# Fitting an antibody to a bacterial glycogen-binding domain

How can one binder cover greasy side chains while also satisfying acidic groups and exposed backbone? Nonpolar surfaces gain from being buried, but polar groups need new partners when they lose water. Both kinds make up this site on a bacterial AMP-activated protein kinase glycogen-binding domain-containing protein.

Target sequence: MKRLILQLTAVTLCLTGCAATHYHERKSERVTFYLMAPGAEKVEFVSSLDAYNPHRASRLSGSRWAVTVVPNSEFRYFYIVDGAVFLPECELYEKDDFGSRNCVYVPGK

Starting antibody Fv: VH: QVQLQESGPGLVKPSQTLSLTCSFSGFSLDAEYVGVGWIRQPSGKGLEWLAHIRWDGKKLYNPSLKSRLTISKDTSKNQVSLKITSVTAADTAVYFCARLDTTLRNLKSWGQGTLVTVSS VL: DIQMTQSTSSLSASVGDRVTITCRASQSLGFWLNWYQQKPGKAVKLLIYIASTLQSGVPSRFSGSGSGTDYTLTISSLQQEDFATYFCQQGVGPLLTFGQGTKLEIK

Folding the sequences together gives this model.
Amino acid sequence: MKRLILQLTAVTLCLTGCAATHYHERKSERVTFYLMAPGAEKVEFVSSLDAYNPHRASRLSGSRWAVTVVPNSEFRYFYIVDGAVFLPECELYEKDDFGSRNCVYVPGK
Amino acid sequence: QVQLQESGPGLVKPSQTLSLTCSFSGFSLDAEYVGVGWIRQPSGKGLEWLAHIRWDGKKLYNPSLKSRLTISKDTSKNQVSLKITSVTAADTAVYFCARLDTTLRNLKSWGQGTLVTVSS
Amino acid sequence: DIQMTQSTSSLSASVGDRVTITCRASQSLGFWLNWYQQKPGKAVKLLIYIASTLQSGVPSRFSGSGSGTDYTLTISSLQQEDFATYFCQQGVGPLLTFGQGTKLEIK
């Protein structure tokens, strides 16, 4: 019971602070990107990996979307949510040639 | 409502400097990821981008015209200005200003344009 | 410098026709392609951005598609008010470039 209450408190904190909108997980050579986008009907991932060709994310549950890539280099990315650019909170950012920020993924750490 | 309006001299003599002003409302050039650009269209021809200035003050110019162009902004007056030096008949065109969305990389709202004629 | 080509400068059609206008880029654009409509005496209007997304207020008979270097604007059932000139524009390079335009005329 106390452990469960602690986990609910930690989950609540993560839902409001650390896992509210965006995260990623690496398994071997694959990286899965997750976005919490409540109410979205279409989520696309766009990146420098393939000259920003859009990749439709899969809805895992009502608000959570996922896309998996196999990166062999550092890349820039953002999301398109229902036709609008969405830049989540990222550990690393870089400005593009138009002055807008992009998230940066660095493989391997 | 976003609105942009161009003003210019109408007629300019060859070798003089053409000065244009874009007055706008419904947005601020202090807002992030916004720019104002200038585009021109000679009669019966296509659109040619000339320059834009971003909210962060960065200026970009068409390389074929860069030596003759100066863009500037006055954010407190909601104005962007363009100067074109040493004009010739080839600079006769309708001149448009437009709001640039730098995240979606498009010209979201345009003025109606102002005709400038270069005539000796 | 990214060159944009609209090989058809003028195209004749009748009200009710399905019309396709094409645009080709000198390099891959991904989804960074925009379409504009220009009518005489009116401000230029953004129609479609990021290849296929309709700007707010644009009728659903307009659609955009394409990837790589080849893009199309389609009007599914042409209306009288659609007779205009249409331009594509690339959003990859910050030095903006447009196609030459395609004028859609009444047959």
């Amino acid at each position: 019971m106390k452990r469960l209450i602690l986990q609910l408190t930690a989950v609540t904190l993560c839902l409001t602070g650390c896992a509210a909108t965006h995260y990623h997980e690496r398994k071997s050579e694959r990286v899965t990107f997750y976005l919490m986008a409540p109410g979205a009907e279409k989520v696309e991932f766009v990146s420098s990996l393939d000259a920003y060709n859009p990749h439709r994310a899969s809805r895992l549950s009502g608000s959570r979307w996922a896309v998996t890539v196999v990166p062999n280099s550092e890349f820039r990315y953002f999301y398109i949510v229902d036709g609008a650019v969405f830049l989540p909170e990222c550990e690393l950012y870089e400005k593009d040639d138009f002055g807008s920020r992009n998230c940066v993924y660095v493989p391997g750490k | 409502q976003v609105q942009l309006q161009e003003s210019g001299p109408g007629l300019v003599k060859p070798s003089q400097t053409l000065s244009l002003t874009c007055s706008f409302s419904g947005f601020s050039l202090d807002a992030e990821y916004v720019g104002v650009g200038w585009i021109r269209q000679p009669s019966g021809k296509g659109l040619e981008w000339l320059a834009h200035i971003r909210w962060d003050g960065k200026k970009l110019y068409n390389p074929s015209l860069k030596s003759r162009l100066t863009i500037s902004k006055d954010t407190s007056k909601n104005q962007v200005s363009l100067k074109i030096t040493s004009v010739t008949a080839a600079d006769t065109a309708v001149y448009f200003c437009a709001r640039l969305d730098t995240t979606l990389r498009n010209l979201k709202s345009w003025g109606q344009g102002t005709l400038v004629t270069v005539s000796s | 410098d990214i060159q944009m080509t609209q090989s058809t400068s003028s195209l004749s059609a009748s009200v009710g026709d399905r019309v396709t206008i094409t645009c080709r880029a000198s390099q891959s654009l991904g989804f960074w392609l925009n379409w504009y409509q220009q009518k005489p005496g009116k401000a230029v209007k953004l129609l479609i951005y990021i290849a296929s997304t309709l700007q707010s207020g644009v009728p659903s008979r307009f659609s955009g598609s394409g990837s790589g270097t080849d893009y199309t604007l389609t009007i599914s059932s042409l209306q009288q008010e659609d007779f205009a000139t249409y331009f594509c524009q690339q959003g990859v390079g910050p030095l903006l470039t447009f196609g030459q335009g395609t004028k859609l005329e009444i047959k």

Every structure and effect on binding here comes from computation rather than experiment. Binder residues are marked HC (heavy chain) or LC (light chain), and unmarked residues are the target's. Numbering runs sequentially along each chain, following no antibody convention. Each variant is built from, and compared with, the best design so far, called the template.

## The heavy-chain loops around Phe98 and Ser100

HC Tyr33, in the binding loop CDR-H1, rests against Ser100. HC Arg54, in CDR-H2, lies against Phe98 and hydrogen-bonds to its backbone. What do HC Y33D and HC R54Y together do to the interaction?

Prediction: They loosen it greatly, and the template stays. No reliable bound structure emerges. A new acid and a lost positive charge may suit the neighborhood of Asp96 and Asp97 poorly, but neither change is tested alone.

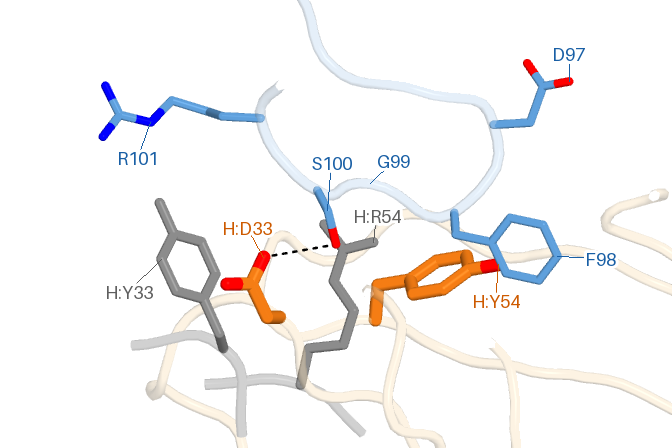
HC Y33D and HC R54Y near Asp97 through Arg101, with old side chains gray, new ones orange and target residues blue. The close-ups each come from a single predicted structure, whose polar contacts are dashed; the text follows the consensus of the predictions, so the two can differ.

HC Thr102, in CDR-H3, touches Phe98 and hydrogen-bonds to Ser100 through backbone and side chain. Does HC T102I, paired with HC Y33L at the tyrosine beside Ser100, hold the target more tightly?

Prediction: Seemingly not; its grip loosens sharply, and its placement is uncertain. Isoleucine branches like threonine but is larger and lacks the hydroxyl, so it may fit this polar spot badly. The leucine could also contribute.

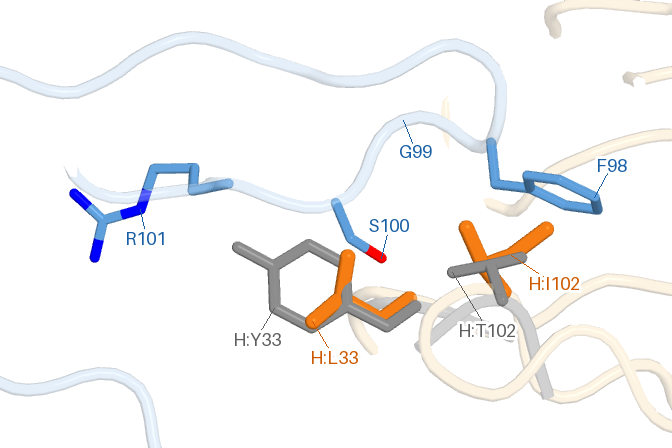
HC T102I and HC Y33L, overlaid on the template's pose near Phe98, Gly99 and Ser100.

In CDR-H2, HC Trp55 covers Gly99 while HC Arg54 holds Phe98. With HC R54E and HC W55V, does the binder hold on as well as before?

Prediction: No, far less well, with no dependable pose. Glutamate may be repelled by the target's aspartates, and valine offers much less surface to lay over a glycine.

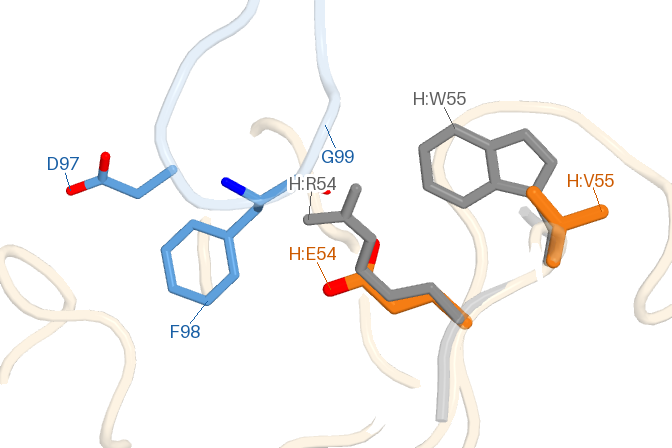
HC R54E and HC W55V beside Asp97, Phe98 and Gly99.

## The hydrophobic patch and its neighboring loop

LC Phe31, in CDR-L1, sits on a nonpolar patch formed by Val46, Pro54, Phe78 and Ile80. HC Leu60, in CDR-H2, has no consistent target contact. What is the effect of LC F31I with HC L60R on binding?

Prediction: Positive, and strongly so; this variant becomes the template. LC Ile31 keeps the patch and adds a backbone-to-backbone hydrogen bond with Tyr52, while HC Arg60 just grazes Asp97. HC Arg54 moves its hydrogen bond to the Asp97 backbone, HC Thr103 replaces HC Thr102 in bonding to Ser100, and LC Thr53 meets Gly83. The smaller isoleucine may let its loop settle closer, and arginine may complement the acidic surface, but their shares cannot be separated.

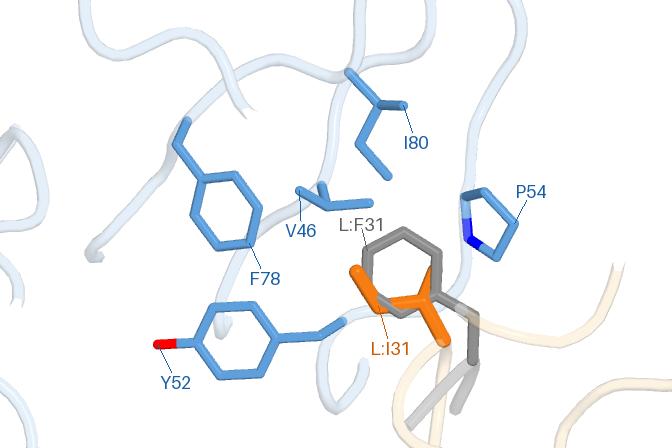
LC F31I among Val46, Tyr52, Pro54, Phe78 and Ile80.

Next door, LC Gly30 lightly brushes the loop of Ala51, Tyr52 and Asn53. Should the LC G30S variant bind worse than the template?

Prediction: Yes, far worse, and it cannot be placed with confidence. Glycine may allow a close approach or a backbone bend that even serine hinders.

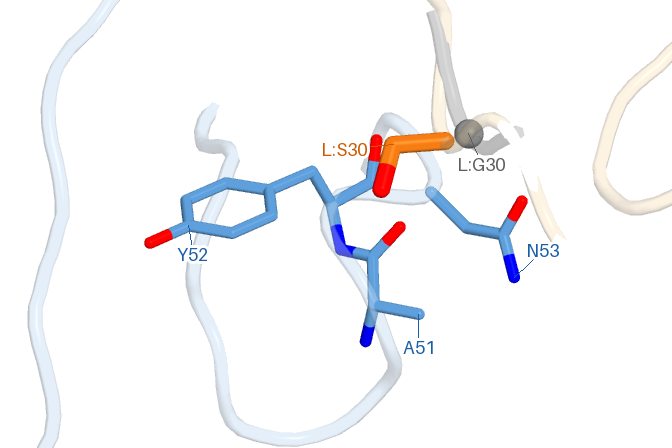
LC G30S, overlaid on the template's pose beside Ala51, Tyr52 and Asn53.

LC Val92, in CDR-L3, only skims Phe98, and HC Tyr33 still leans on Ser100. What do LC V92Y and HC Y33G do to the interaction?

Prediction: They tighten it, and both join the template. LC Tyr92 reaches Ala51, while HC Gly33 makes no lasting contact. Hydrogen bonds form from HC Arg54 to the Phe98 backbone, from HC Arg60 to the Asp97 backbone, and from the HC Thr102 backbone to Ser100. The new ring may add useful surface, or removing the old one may let the heavy-chain loops settle. Here, at least, HC Tyr33 is dispensable.

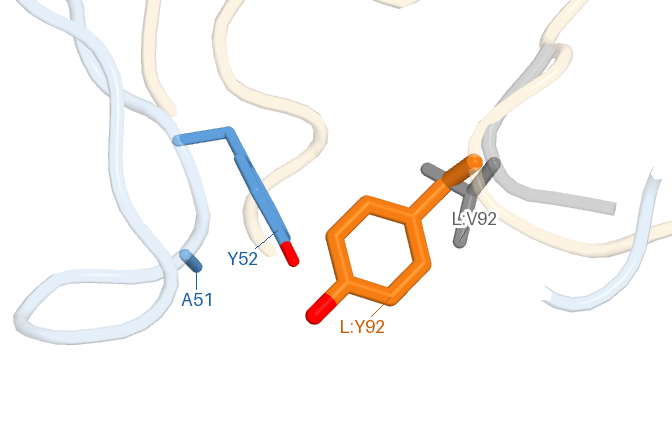
LC V92Y near Ala51 and Tyr52.

## CDR-H3 and its light-chain neighbors

HC Arg105 forms a salt bridge with Asp96 and lies against Phe98. Does the HC R105L variant hold the target more tightly?

Prediction: Seemingly not; its grip is much looser, and no trustworthy pose results. Leucine could offer Phe98 a nonpolar surface but cannot pair with Asp96, so the missing salt bridge is the likely cost.

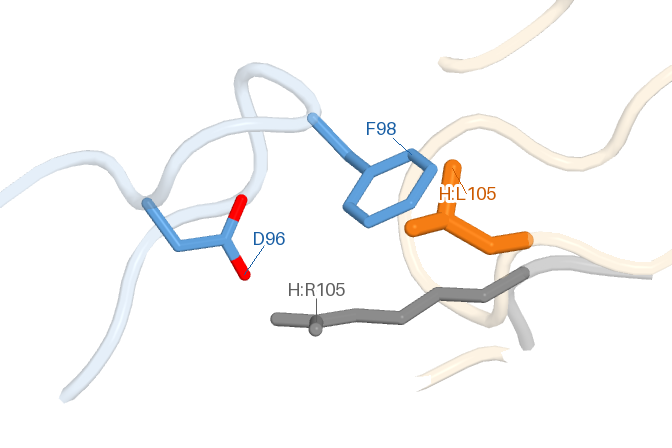
HC R105L, overlaid on the template's pose beside Asp96 and Phe98.

HC Leu104, also in CDR-H3, rests on Val85 in a target strand. Does the HC L104D variant still hold on as well as before?

Prediction: Yes, and even better, so it becomes the template. HC Asp104 makes only glancing contact with Val85. The contacts do not explain the gain.

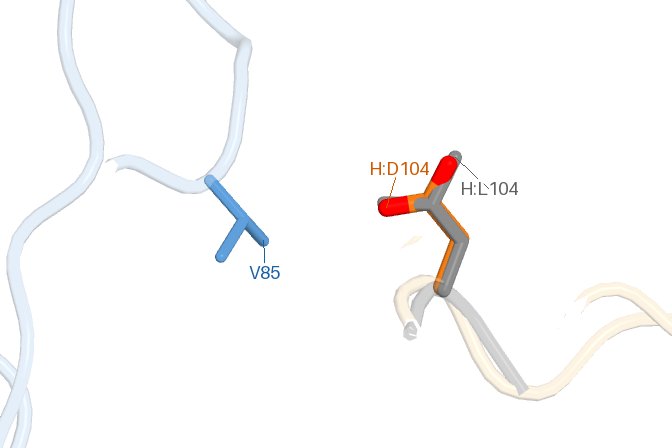
HC L104D beside Val85.

HC R105Q alters the arginine that meets Asp96 and Phe98, and LC I31L alters the isoleucine that covers the hydrophobic patch and bonds to Tyr52. What is their effect on binding?

Prediction: Negative, by a wide margin, with the bound arrangement unresolved. Glutamine is polar but uncharged, which again suggests that the salt bridge matters, though the leucine may share the blame.

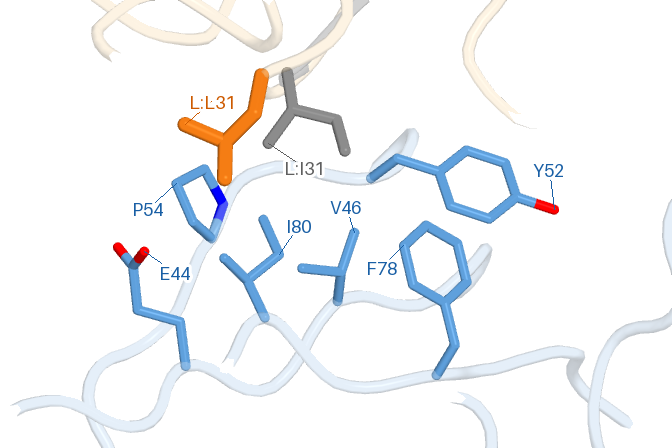
LC I31L, overlaid on the template's pose near Val46, Tyr52, Pro54, Phe78 and Ile80.

With HC Asp104 now beside it, HC Arg105 still contacts Asp96 and Phe98. Should HC R105L, made in this setting, bind worse than the template?

Prediction: Yes, far worse, again without a reliable pose. The apparent need for arginine persists with either neighbor.

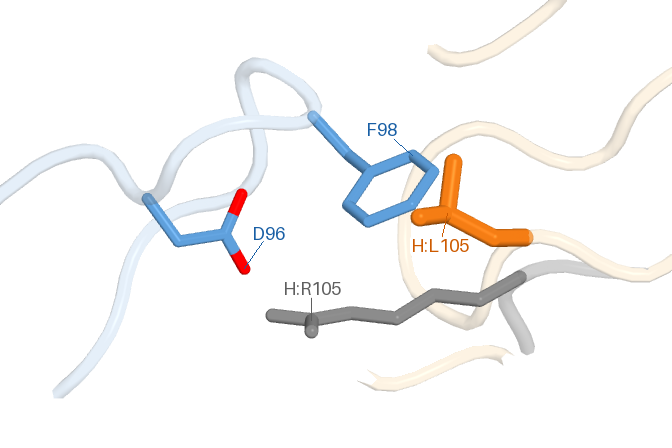
HC R105L, laid onto the current template's pose near Asp96 and Phe98.

HC Thr102 touches Phe98 and bonds through its backbone to Ser100, while LC Tyr92 rests on Ala51. What do HC T102D and LC Y92G do to the interaction?

Prediction: They loosen it severely, leaving no convincing model of the complex. Aspartate brings negative charge near Asp96 and Asp97, and glycine removes the ring against Ala51. Either could be responsible.

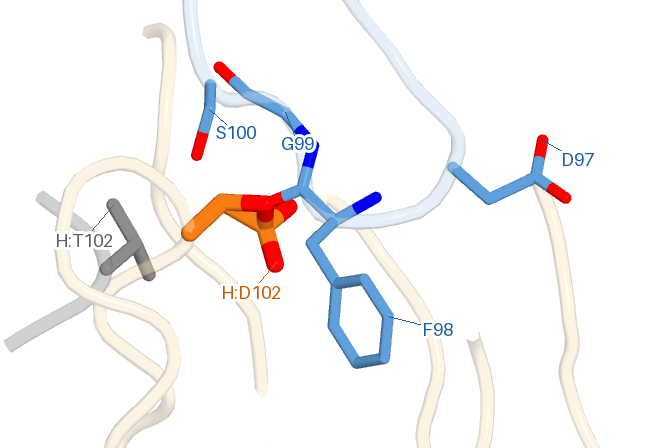
HC T102D near Asp97, Phe98, Gly99 and Ser100.

LC Trp32, in CDR-L1, contacts Phe78, and LC Pro94, in CDR-L3, sits against Asp97 and Phe98. Does the variant with LC W32V and LC P94N hold on more tightly?

Prediction: Seemingly not; its grip weakens greatly, and its position is unclear. Plausible causes are the loss of a broad aromatic face and of proline's restraint on the loop.

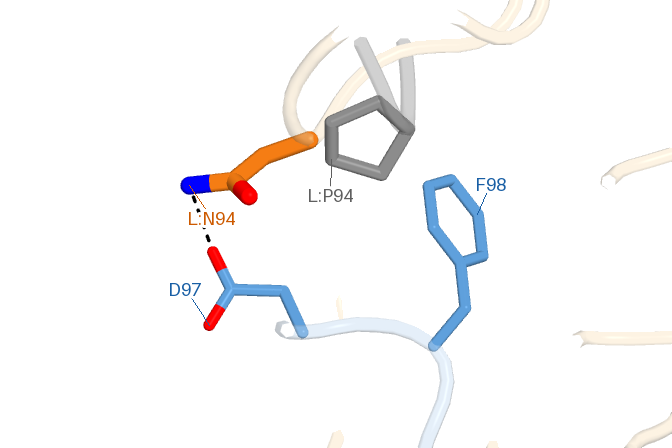
LC P94N beside Asp97 and Phe98.

## Around Phe98 and the Ala51 loop

HC Arg54 now lies on Phe98 and hydrogen-bonds to the backbones of Asp97 and Phe98. LC Gly30 shares a backbone hydrogen bond with Ala51. With HC R54I and LC G30L, does the binder hold on as well as before?

Prediction: No, much less well. HC Ile54 scarcely reaches Phe98 and Gly99, and HC Trp55 leaves Gly99. LC Leu30 presses against Ala51 and Tyr52, while LC Ile31 loses Val46 and its bond to Tyr52. New contacts around Val85 and Leu87 do not compensate. A side chain at LC position 30 may displace CDR-L1, consistent with the serine result.

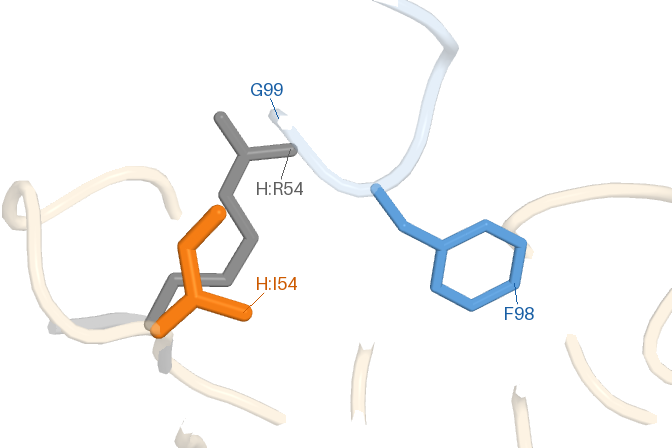
HC R54I near Phe98 and Gly99, with the template overlaid on the variant's pose.

HC R54L alone replaces that same arginine at Asp97 and Phe98. Should this variant bind worse than the template?

Prediction: No, about the same, and the template keeps its arginine. HC Leu54 still lies on Phe98 without the hydrogen bonds, and HC Arg60 loses its bond to Asp97. Meanwhile, HC Leu100 meets Phe98 and HC Thr102 gains a hydrogen bond to Ser100, perhaps offsetting those losses. Positive charge seems optional here, so earlier losses may reflect the particular replacements or their companion changes.

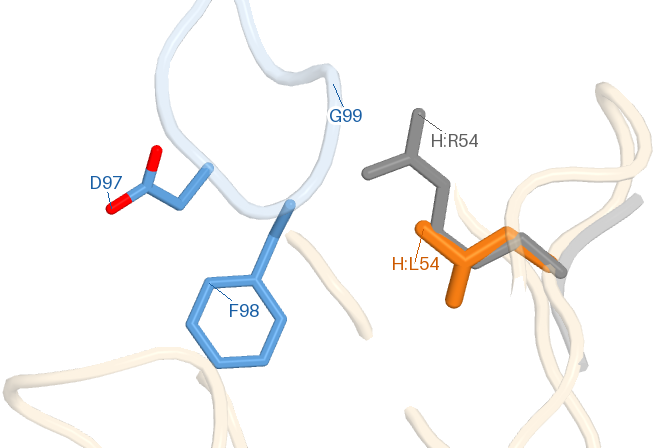
HC R54L beside Asp97, Phe98 and Gly99.

HC Thr102 contacts Phe98 and Ser100, and LC Ile31 spans the hydrophobic patch while bonding to Tyr52. How do HC T102G and LC I31L affect binding?

Prediction: Negatively, and heavily so. HC Gly102 keeps the backbone bond to Ser100 but loses Phe98, which HC Leu100 now touches. LC Leu31 keeps the Tyr52 bond but loses Ile80, a contact that LC Ile50 also gives up. The hydrogen bonds from HC Arg54 to Phe98 and HC Arg60 to Asp97 disappear too. Side-chain shape probably matters at one or both changed positions.

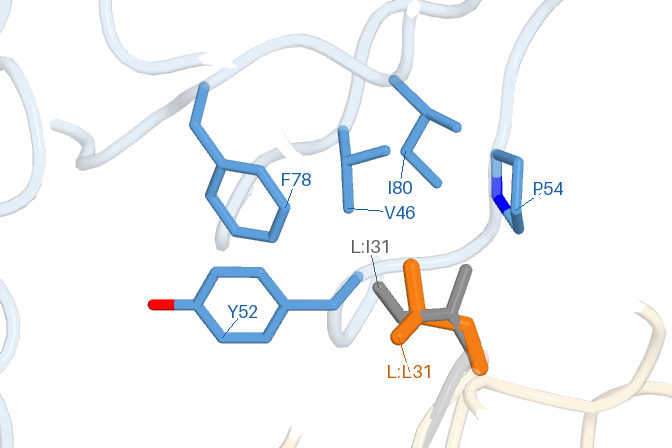
LC I31L among Val46, Tyr52, Pro54, Phe78 and Ile80.

HC Trp55 lays its ring over Gly99. What does HC W55F do to the interaction?

Prediction: Nothing notable; the interaction holds, and the template stays. HC Phe55 only brushes Gly99, while LC Trp32 gains contact with Tyr52. A smaller aromatic ring appears sufficient.

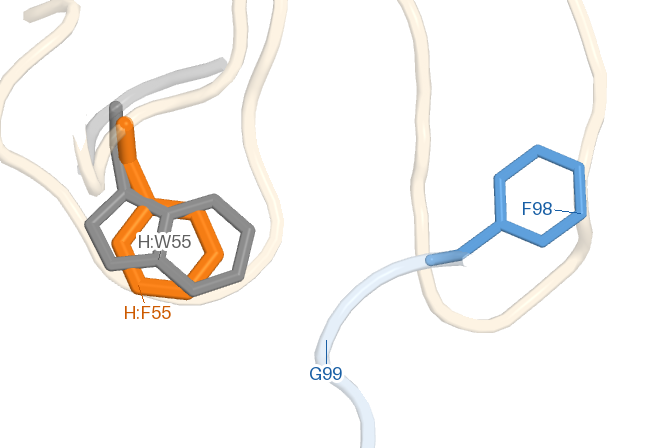
HC W55F near Phe98 and Gly99.

In CDR-L3, LC Tyr92 rests on Ala51 and LC Gly93 grazes Phe98. Does the variant with LC Y92F and LC G93T hold on more tightly?

Prediction: Seemingly not; its grip stays similar, and neither change is kept. LC Phe92 still meets Ala51, and LC Thr93 remains at the fringe of Phe98. The tyrosine's hydroxyl appears unnecessary.

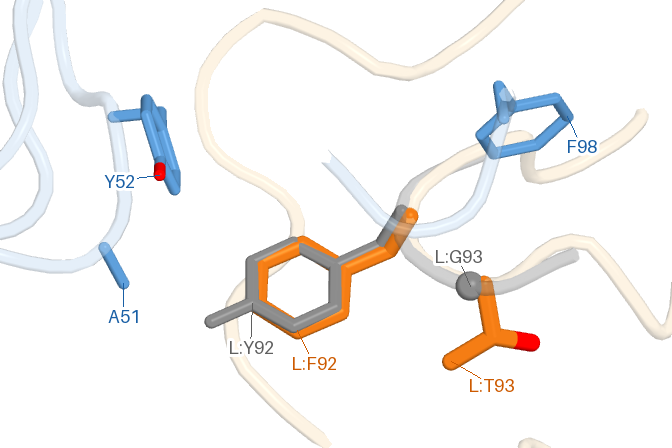
LC Y92F and LC G93T near Ala51, Tyr52 and Phe98.

## The whole interface

The best design overall carries HC Y33G, HC L60R, HC L104D, LC F31I and LC V92Y. Its interface is confidently modelled, and it is predicted to bind far better than the start.

Final sequence: VH: QVQLQESGPGLVKPSQTLSLTCSFSGFSLDAEGVGVGWIRQPSGKGLEWLAHIRWDGKKRYNPSLKSRLTISKDTSKNQVSLKITSVTAADTAVYFCARLDTTDRNLKSWGQGTLVTVSS VL: DIQMTQSTSSLSASVGDRVTITCRASQSLGIWLNWYQQKPGKAVKLLIYIASTLQSGVPSRFSGSGSGTDYTLTISSLQQEDFATYFCQQGYGPLLTFGQGTKLEIK

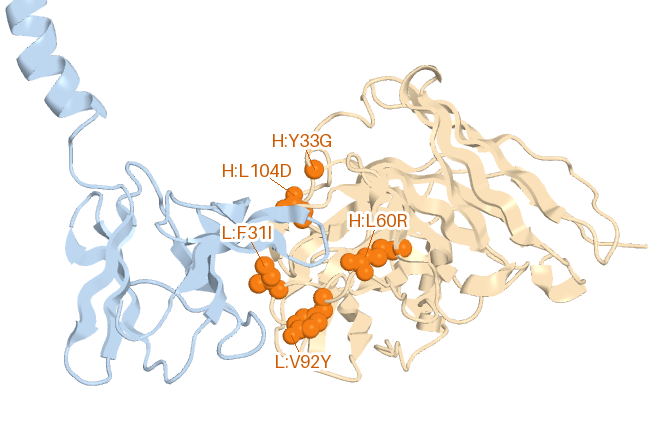
The final complex, with the target pale blue, the binder pale orange and side chains that differ from the start as orange spheres.

Along Asp96 to Ser100, the predictions favor HC Arg105 pairing with Asp96 and joining HC Thr102, HC Arg54, LC Pro94 and LC Leu96 around Phe98. HC Arg60 adds a bond to the Asp97 backbone. Leucine can serve at HC position 54, and either tryptophan or phenylalanine at HC position 55.

On the hydrophobic patch, they favor LC Ile31, supported by LC Trp32 and LC Ile50, with LC Gly30 and LC Ile31 bonding backbone to backbone with Ala51 and Tyr52. An aromatic ring at LC position 92 fits against Ala51. HC position 33 needs no side chain, and HC position 104 does better with aspartate than leucine.

The clearest things to avoid are removing the charge at HC position 105 and adding a side chain at LC position 30. Replacing HC Thr102, LC Ile31, LC Trp32 or LC Pro94 also looks risky, though those predictions rest only on paired changes.